# Substitutions in a minibinder against dTDP-4-dehydrorhamnose 3,5-epimerase

The starting design is a 75-residue minibinder that lays two helices against dTDP-4-dehydrorhamnose 3,5-epimerase. All structures and outcomes here are model predictions, and none comes from an experiment.

Target: MKVEKTLLNDVLIISPNVYGDDRGYFLESFNKNALAIHIGDYQFVQDNQSLSAKGVLRGLHFQNPPFDQGKLVRVIKGAVNDVVVDIRKDSSTYGKYFKIKLTESNFKMLWIPPGFAHGFETLEDNTIFAYKVTNDYNKSSEGAILWNDPTLNIEWETNKPTTSKKDDEAELFKDFNSQF

Starting design: GKTRKEKLIEALDKIGEQAAELLKEKGSDSWEYEARYDSLMESIEDLYEDGKLSEEEAEELYEKFEDLLERVKNR

Modelled complex:
């Protein structure tokens, strides 16, 4: 697998090797020991999958310590712009974001360590988004930051995204007191 | 406890064991073996390029795992 650094400390682009012929392809979507070379030894405890229509936007989500989550995210079908925001107060990249296109055809994945808020916008109908997390869901630790926050100023491609009411009511970054 | 380098070597050893098992069960021309073999060799190279392994240490690990896989192939 190829591993590339990003402008956000500890966020990594992961590109698996793809083996194929006329019948199709094979890739290792997760190899714990190979990944640990780059990110350390995390225990991934749950895999999640979602289906979204074009224009659906979800985020920006995280869980607070001690239920903070690392995430390894990918697109099985379709395409998203995946967005992460550094919410670690002592980080040199606090309040900065990174955006990357993840598609079924580029096979790119993103490693998102604990301490980042995460969201995505859906670029194609019937997009299947899959990810692994390093900690269990915990409702009381859930947090969110407004996806169109004017301080973060994330450049989304979708002009009028389909969002949940909960995501539209998330906290502004200027008022946000990070627990990271 | 184990040092960072000892943990990295342990991870490489686990990948090597998995490659040996796939070589034995699936053969040298299977995609499963090829993926695990490439993962092993690329991990050693990445550690060398990141300065986590010396050139000598990387060469010793390549030789160690090639010898392991050759022994499995000849059994």
């Amino acid at each position: 697998m190829k591993v590339e650094k990003t402008l956000l400390n500890d966020v990594l682009i992961i590109s698996p090797n793809v083996y194929g012929d006329d019948r199709g392809y094979f890739l290792e979507s997760f190899n714990k020991n190979a990944l640990a070379i780059h990110i350390g030894d995390y225990q991934f405890v749950q895999d999640n999958q979602s289906l979204s229509a074009k224009g659906v936007l979800r985020g920006l989500h995280f869980q607070n310590p001690p239920f903070d989550q690392g995430k390894l995210v990918r697109v099985i079908k379709g395409a998203v712009n995946d967005v992460v925001v550094d919410i670690r107060k002592d980080s040199s990249t606090y309040g900065k974001y990174f955006k990357i296109k993840l598609t079924e055809s580029n096979f790119k994945m993103l490693w998102i360590p604990p301490g980042f808020a995460h969201g995505f916008e859906t670029l194609e109908d019937n997009t299947i988004f899959a990810y692994k997390v390093t900690n269990d869901y915990n409702k009381s630790s859930e947090g969110a930051i407004l996806w169109n926050d004017p301080t973060l100023n994330i450049e989304w491609e979708t002009n009028k995204p389909t969002t949940s009411k909960k995501d539209d009511e998330a906290e502004l970054f200027k008022d946000f007191n990070s627990q990271f | 406890g184990k040092t960072r380098k000892e943990k990295l070597i342990e991870a490489l050893d686990k990948i090597g064991e998995q490659a040996a098992e796939l070589l034995k069960e699936k053969g040298s021309d299977s995609w499963e073996y090829e993926a695990r073999y490439d993962s092993l060799m690329e991990s050693i190279e990445d550690l060398y390029e990141d300065g986590k392994l010396s050139e000598e240490e990387a060469e010793e690990l390549y030789e160690k795992f090639e010898d392991l896989l050759e022994r499995v192939k000849n059994r």

Binder helix 1 rests on a target helix carrying N33, A34 and I37. Binder helix 2 runs from the target strands bearing Y19 and F26, past target loop residue E28, to target H38. Substitutions are always in the binder, and each trial is compared with the parent sequence, the best design so far.

## 1. E34Y and E42A

Binder E34 lies against target Y19, while binder E42 hydrogen-bonds to target N17 and the backbone of target M1. Set against the parent sequence, the variant shows far weaker predicted binding. The model cannot place it reliably. Alanine removes hydrogen bonds and tyrosine adds bulk, so either could be responsible.

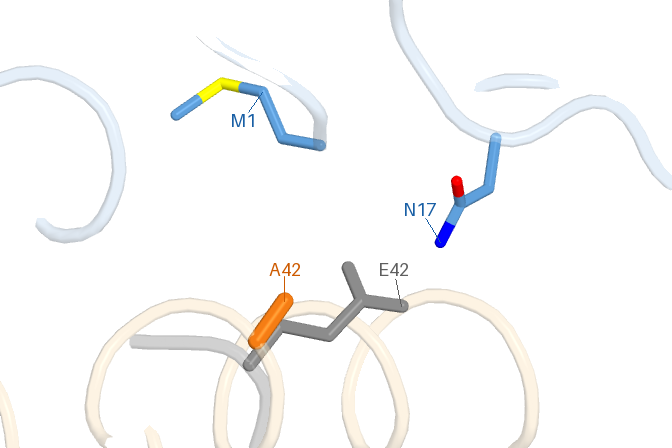
E42A near target M1 and N17, with the old side chain gray, the new one orange and target residues blue. Dashes in these pictures mark polar contacts in a single prediction; the text follows the consensus of the predictions, so the two can differ.

## 2. E34L

Binder E34, which contacts target Y19, now changes alone. The prediction is worse than for the parent sequence. Leucine keeps that contact and adds a backbone hydrogen bond to target Y19, but binder A35 loses target F26, suggesting a costly shift of helix 2.

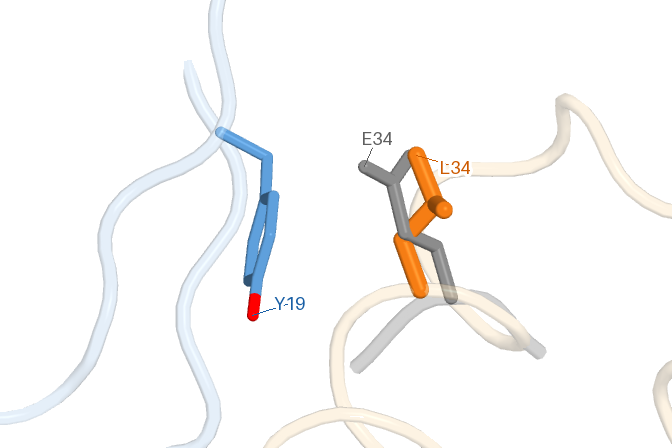
E34L beside target Y19.

## 3. Q18E

Binder Q18, in helix 1, only grazes target N33. Per the model, binding strengthens, and Q18E is carried forward. Glutamate brushes target N31 and N33. Their amides may suit a carboxylate, though such light contacts hardly explain the gain.

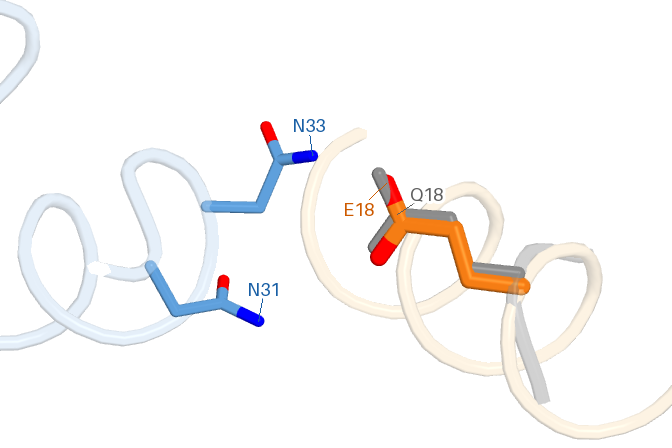
Q18E beside target N31 and N33.

## 4. D46S

Binder D46, in helix 2, touches and hydrogen-bonds to target H38. With D46S, the binder is expected to bind about as tightly, so the parent sequence stays. Serine scarcely reaches the histidine, which suggests the hydrogen bond contributes little.

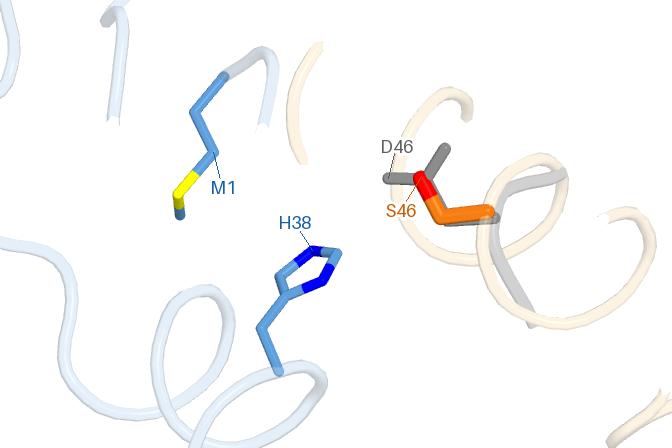
D46S with target M1 and H38.

## 5. W31L

Binder W31, in helix 2, spreads over target Y19, G20, D21, Y25 and F26. The substitution has no clear effect on computed binding and is not kept. Leucine retains only target F26, so the ring's wider coverage appears dispensable.

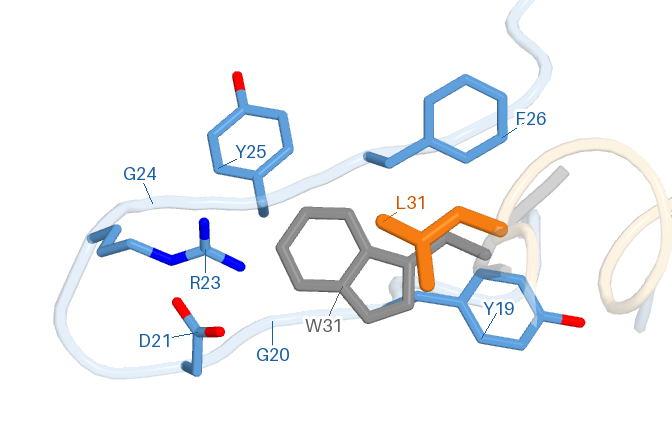
W31L among target Y19, G20, D21, Y25 and F26.

## 6. E18G and R36N

Binder E18 brushes target N31 and N33, and binder R36, in helix 2, forms a salt bridge with target E28. Predicted binding is inferior to that of the parent sequence. Glycine makes no lasting contact, while binder N36 and S39 hydrogen-bond to target E28. Neutral bonds may not replace the charge pair, or glycine may loosen helix 1.

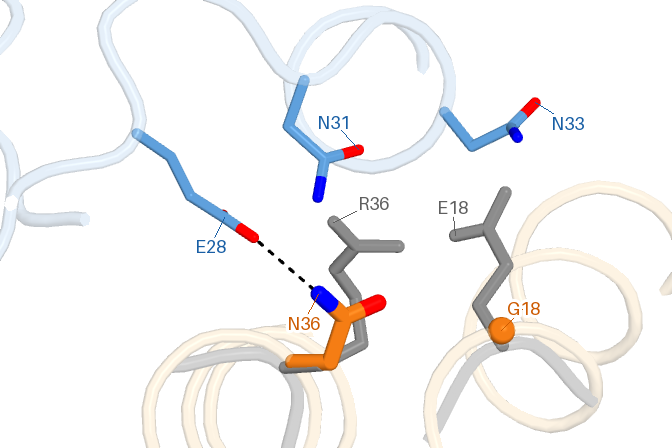
R36N and E18G with target E28, N31 and N33.

## 7. E32D

Binder E32, in helix 2, leans on target F26. The modelled result is far worse than for the parent sequence. No dependable pose emerges. Aspartate keeps the charge, so its shorter reach or weaker helix preference may be the cost.

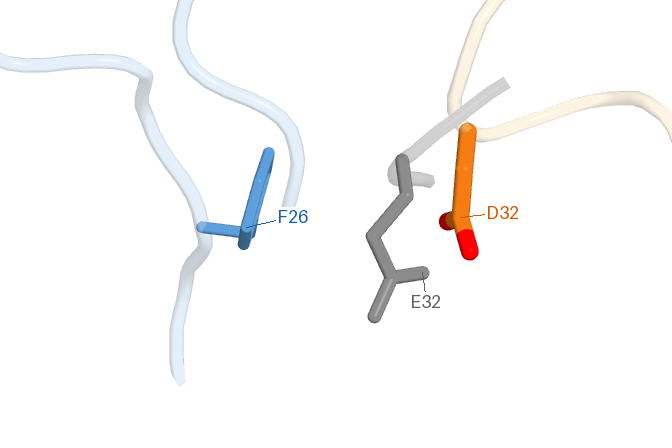
E32D near target F26, laid onto the parent sequence's pose.

## 8. E32M

The same binder glutamate, against target F26, becomes methionine. Computed binding falls sharply, and the placement is again uncertain. Since methionine offers length without charge and aspartate the reverse, the position may need both.

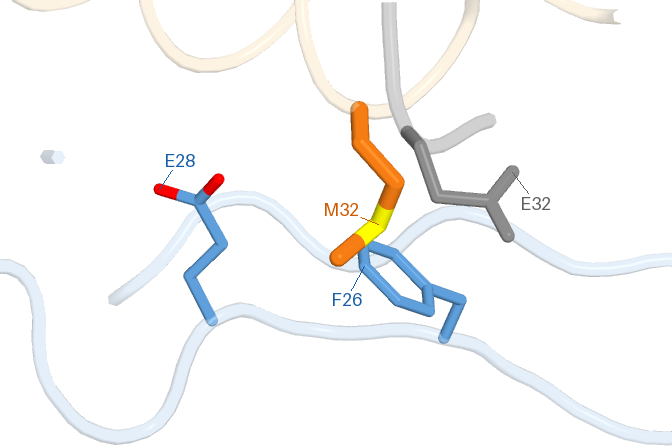
E32M near target F26 and E28, laid onto the parent sequence's pose.

## 9. I15V and A35Y

Binder I15, in helix 1, contacts target N33 and A34, while binder A35, in helix 2, nestles against target Y19, F26 and E28. The variant is expected to bind far less tightly. It has no trustworthy pose. Tyrosine plausibly overfills the space around alanine, although the shorter valine may also contribute.

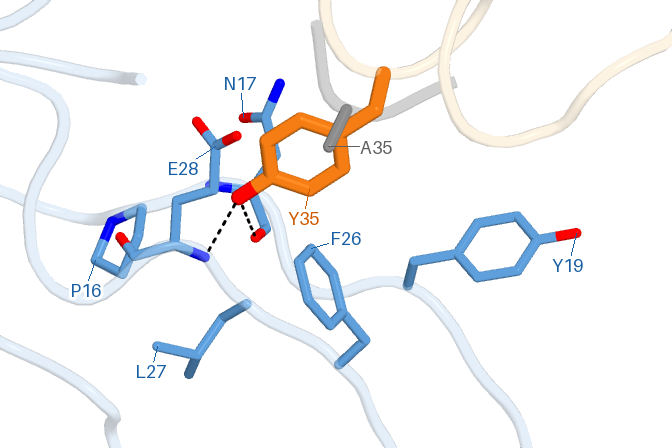
A35Y among target Y19, F26, E28 and their neighbors.

## 10. L12K

Binder L12, in helix 1, sits against target I37. Lysine here is predicted to be strongly unfavorable. The model settles on no clear arrangement, probably because a charge enters a hydrophobic contact.

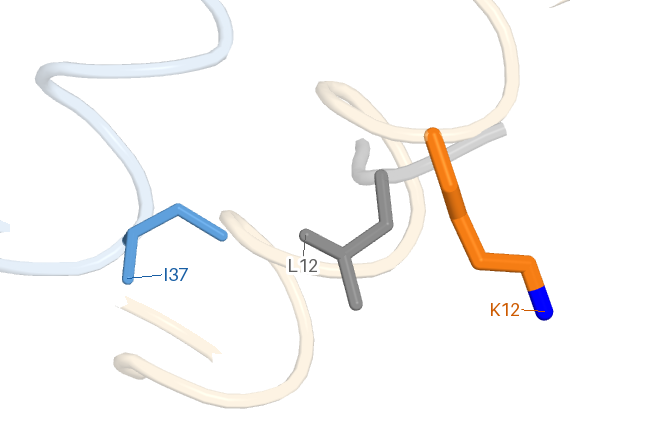
L12K near target I37, laid onto the parent sequence's pose.

## 11. A11L and L22A

In helix 1, binder A11 just reaches target N33 and I37, and binder L22 has no persistent target contact. Predicted binding is superior to that of the parent sequence, and both substitutions are kept. Binder L11 fits against target N33, A36 and I37, binder R36 gains close contact with target E28, and binder A22 stays off the interface. Fuller coverage of the target helix is the likely reason, but neither substitution is tested alone.

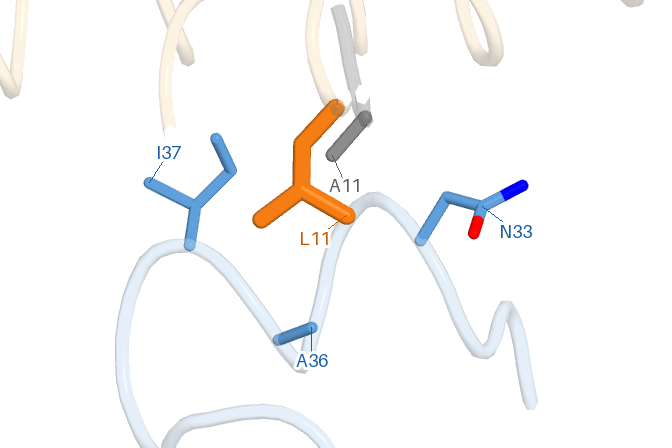
A11L with target N33, A36 and I37.

## 12. R36K

Binder R36 now lies along target E28, forms a salt bridge with it and hydrogen-bonds to target N31. The prediction comes out better, and R36K joins the parent sequence. Lysine keeps the interactions with target E28 but drops the hydrogen bond. Positive charge seems to be what matters, though the contacts do not explain lysine's advantage.

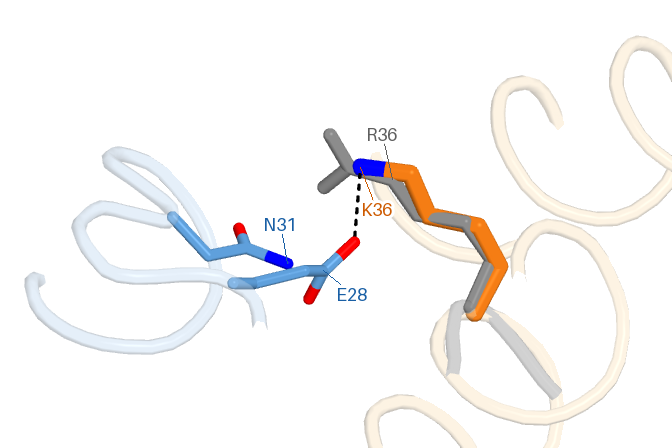
R36K with target E28 and N31.

## 13. S39N and D46S

In helix 2, binder S39 skims target E28, N31 and A34, and binder D46 hydrogen-bonds to target H38. Modelled binding moves upward, and both substitutions are carried forward.

Binder N39 hydrogen-bonds to target E28 and touches target A34, while binder S46 largely lets go of target H38. Binder I15 and S43 now reach target I37, and binder E18 hydrogen-bonds to target N31. D46S alone is neutral in trial 4, so asparagine's longer reach probably drives the gain, although the parent sequence has since changed.

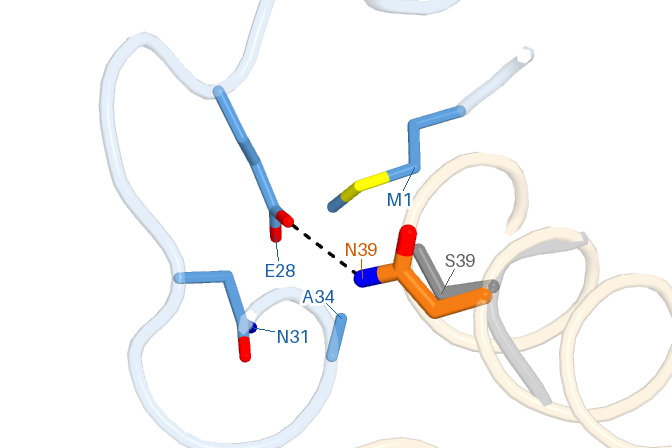
S39N with target M1, E28, N31 and A34.

## 14. L47K

Binder L47, in helix 2, presses against target I37. With L47K, the binder is expected to bind much more weakly. Its position is unresolved. As with L12K, a charge seems poorly tolerated beside this nonpolar residue.

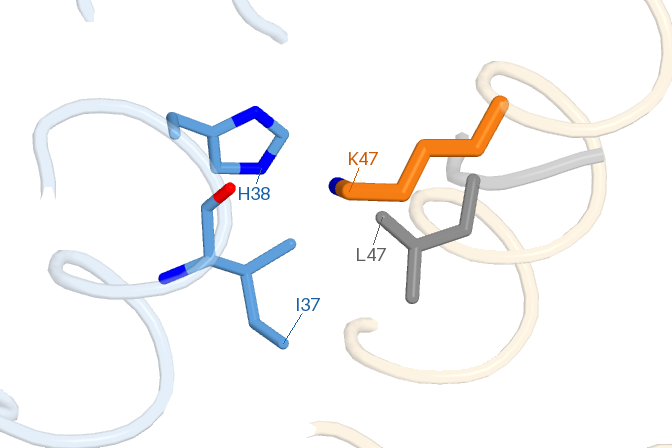
L47K near target I37 and H38, laid onto the parent sequence's pose.

## 15. A35I and N39R

Binder A35 touches target Y19 and E28, while binder N39 hydrogen-bonds to target E28 and contacts target A34. The pair is computed to be highly unfavorable. No reliable complex results. Both side chains grow, so crowding is plausible, but their effects cannot be separated.

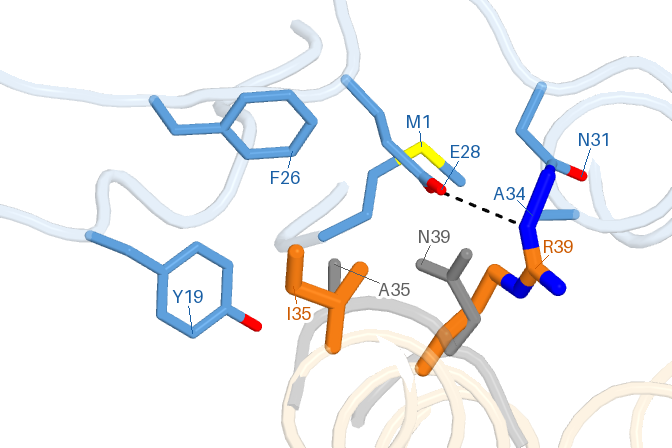
N39R and A35I with target Y19, F26, E28, N31 and A34.

## The final design

The best design comes from trial 13 and carries A11L, Q18E, L22A, R36K, S39N and D46S. It is predicted to bind far better than the starting design, with a confidently modelled interface.

Final sequence: GKTRKEKLIELLDKIGEEAAEALKEKGSDSWEYEAKYDNLMESIESLYEDGKLSEEEAEELYEKFEDLLERVKNR

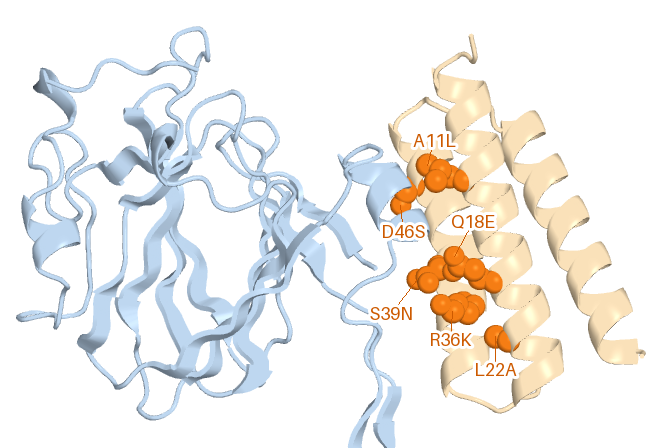
The final complex, with the target pale blue, the binder pale orange and side chains that differ from the start as orange spheres.

## What this target wants

The predictions favor hydrophobic cover for target I37, supplied by binder L8, L11, L12, I15 and L47. Around target E28, they favor lysine at binder position 36 for a salt bridge and probably asparagine at 39 for a hydrogen bond. Glutamate is preferred at binder position 18, which ends up hydrogen-bonded to target N31 and N33, at 32 beside target F26, and at 34 beside target Y19. Binder positions 31 and 46 tolerate the smaller residues tried.

The predictions argue against lysine at binder position 12 or 47, and against shortening or neutralizing binder E32. On the weaker evidence of paired substitutions, they also favor keeping the hydrogen bonds of binder E42 and avoiding bulk at binder position 35.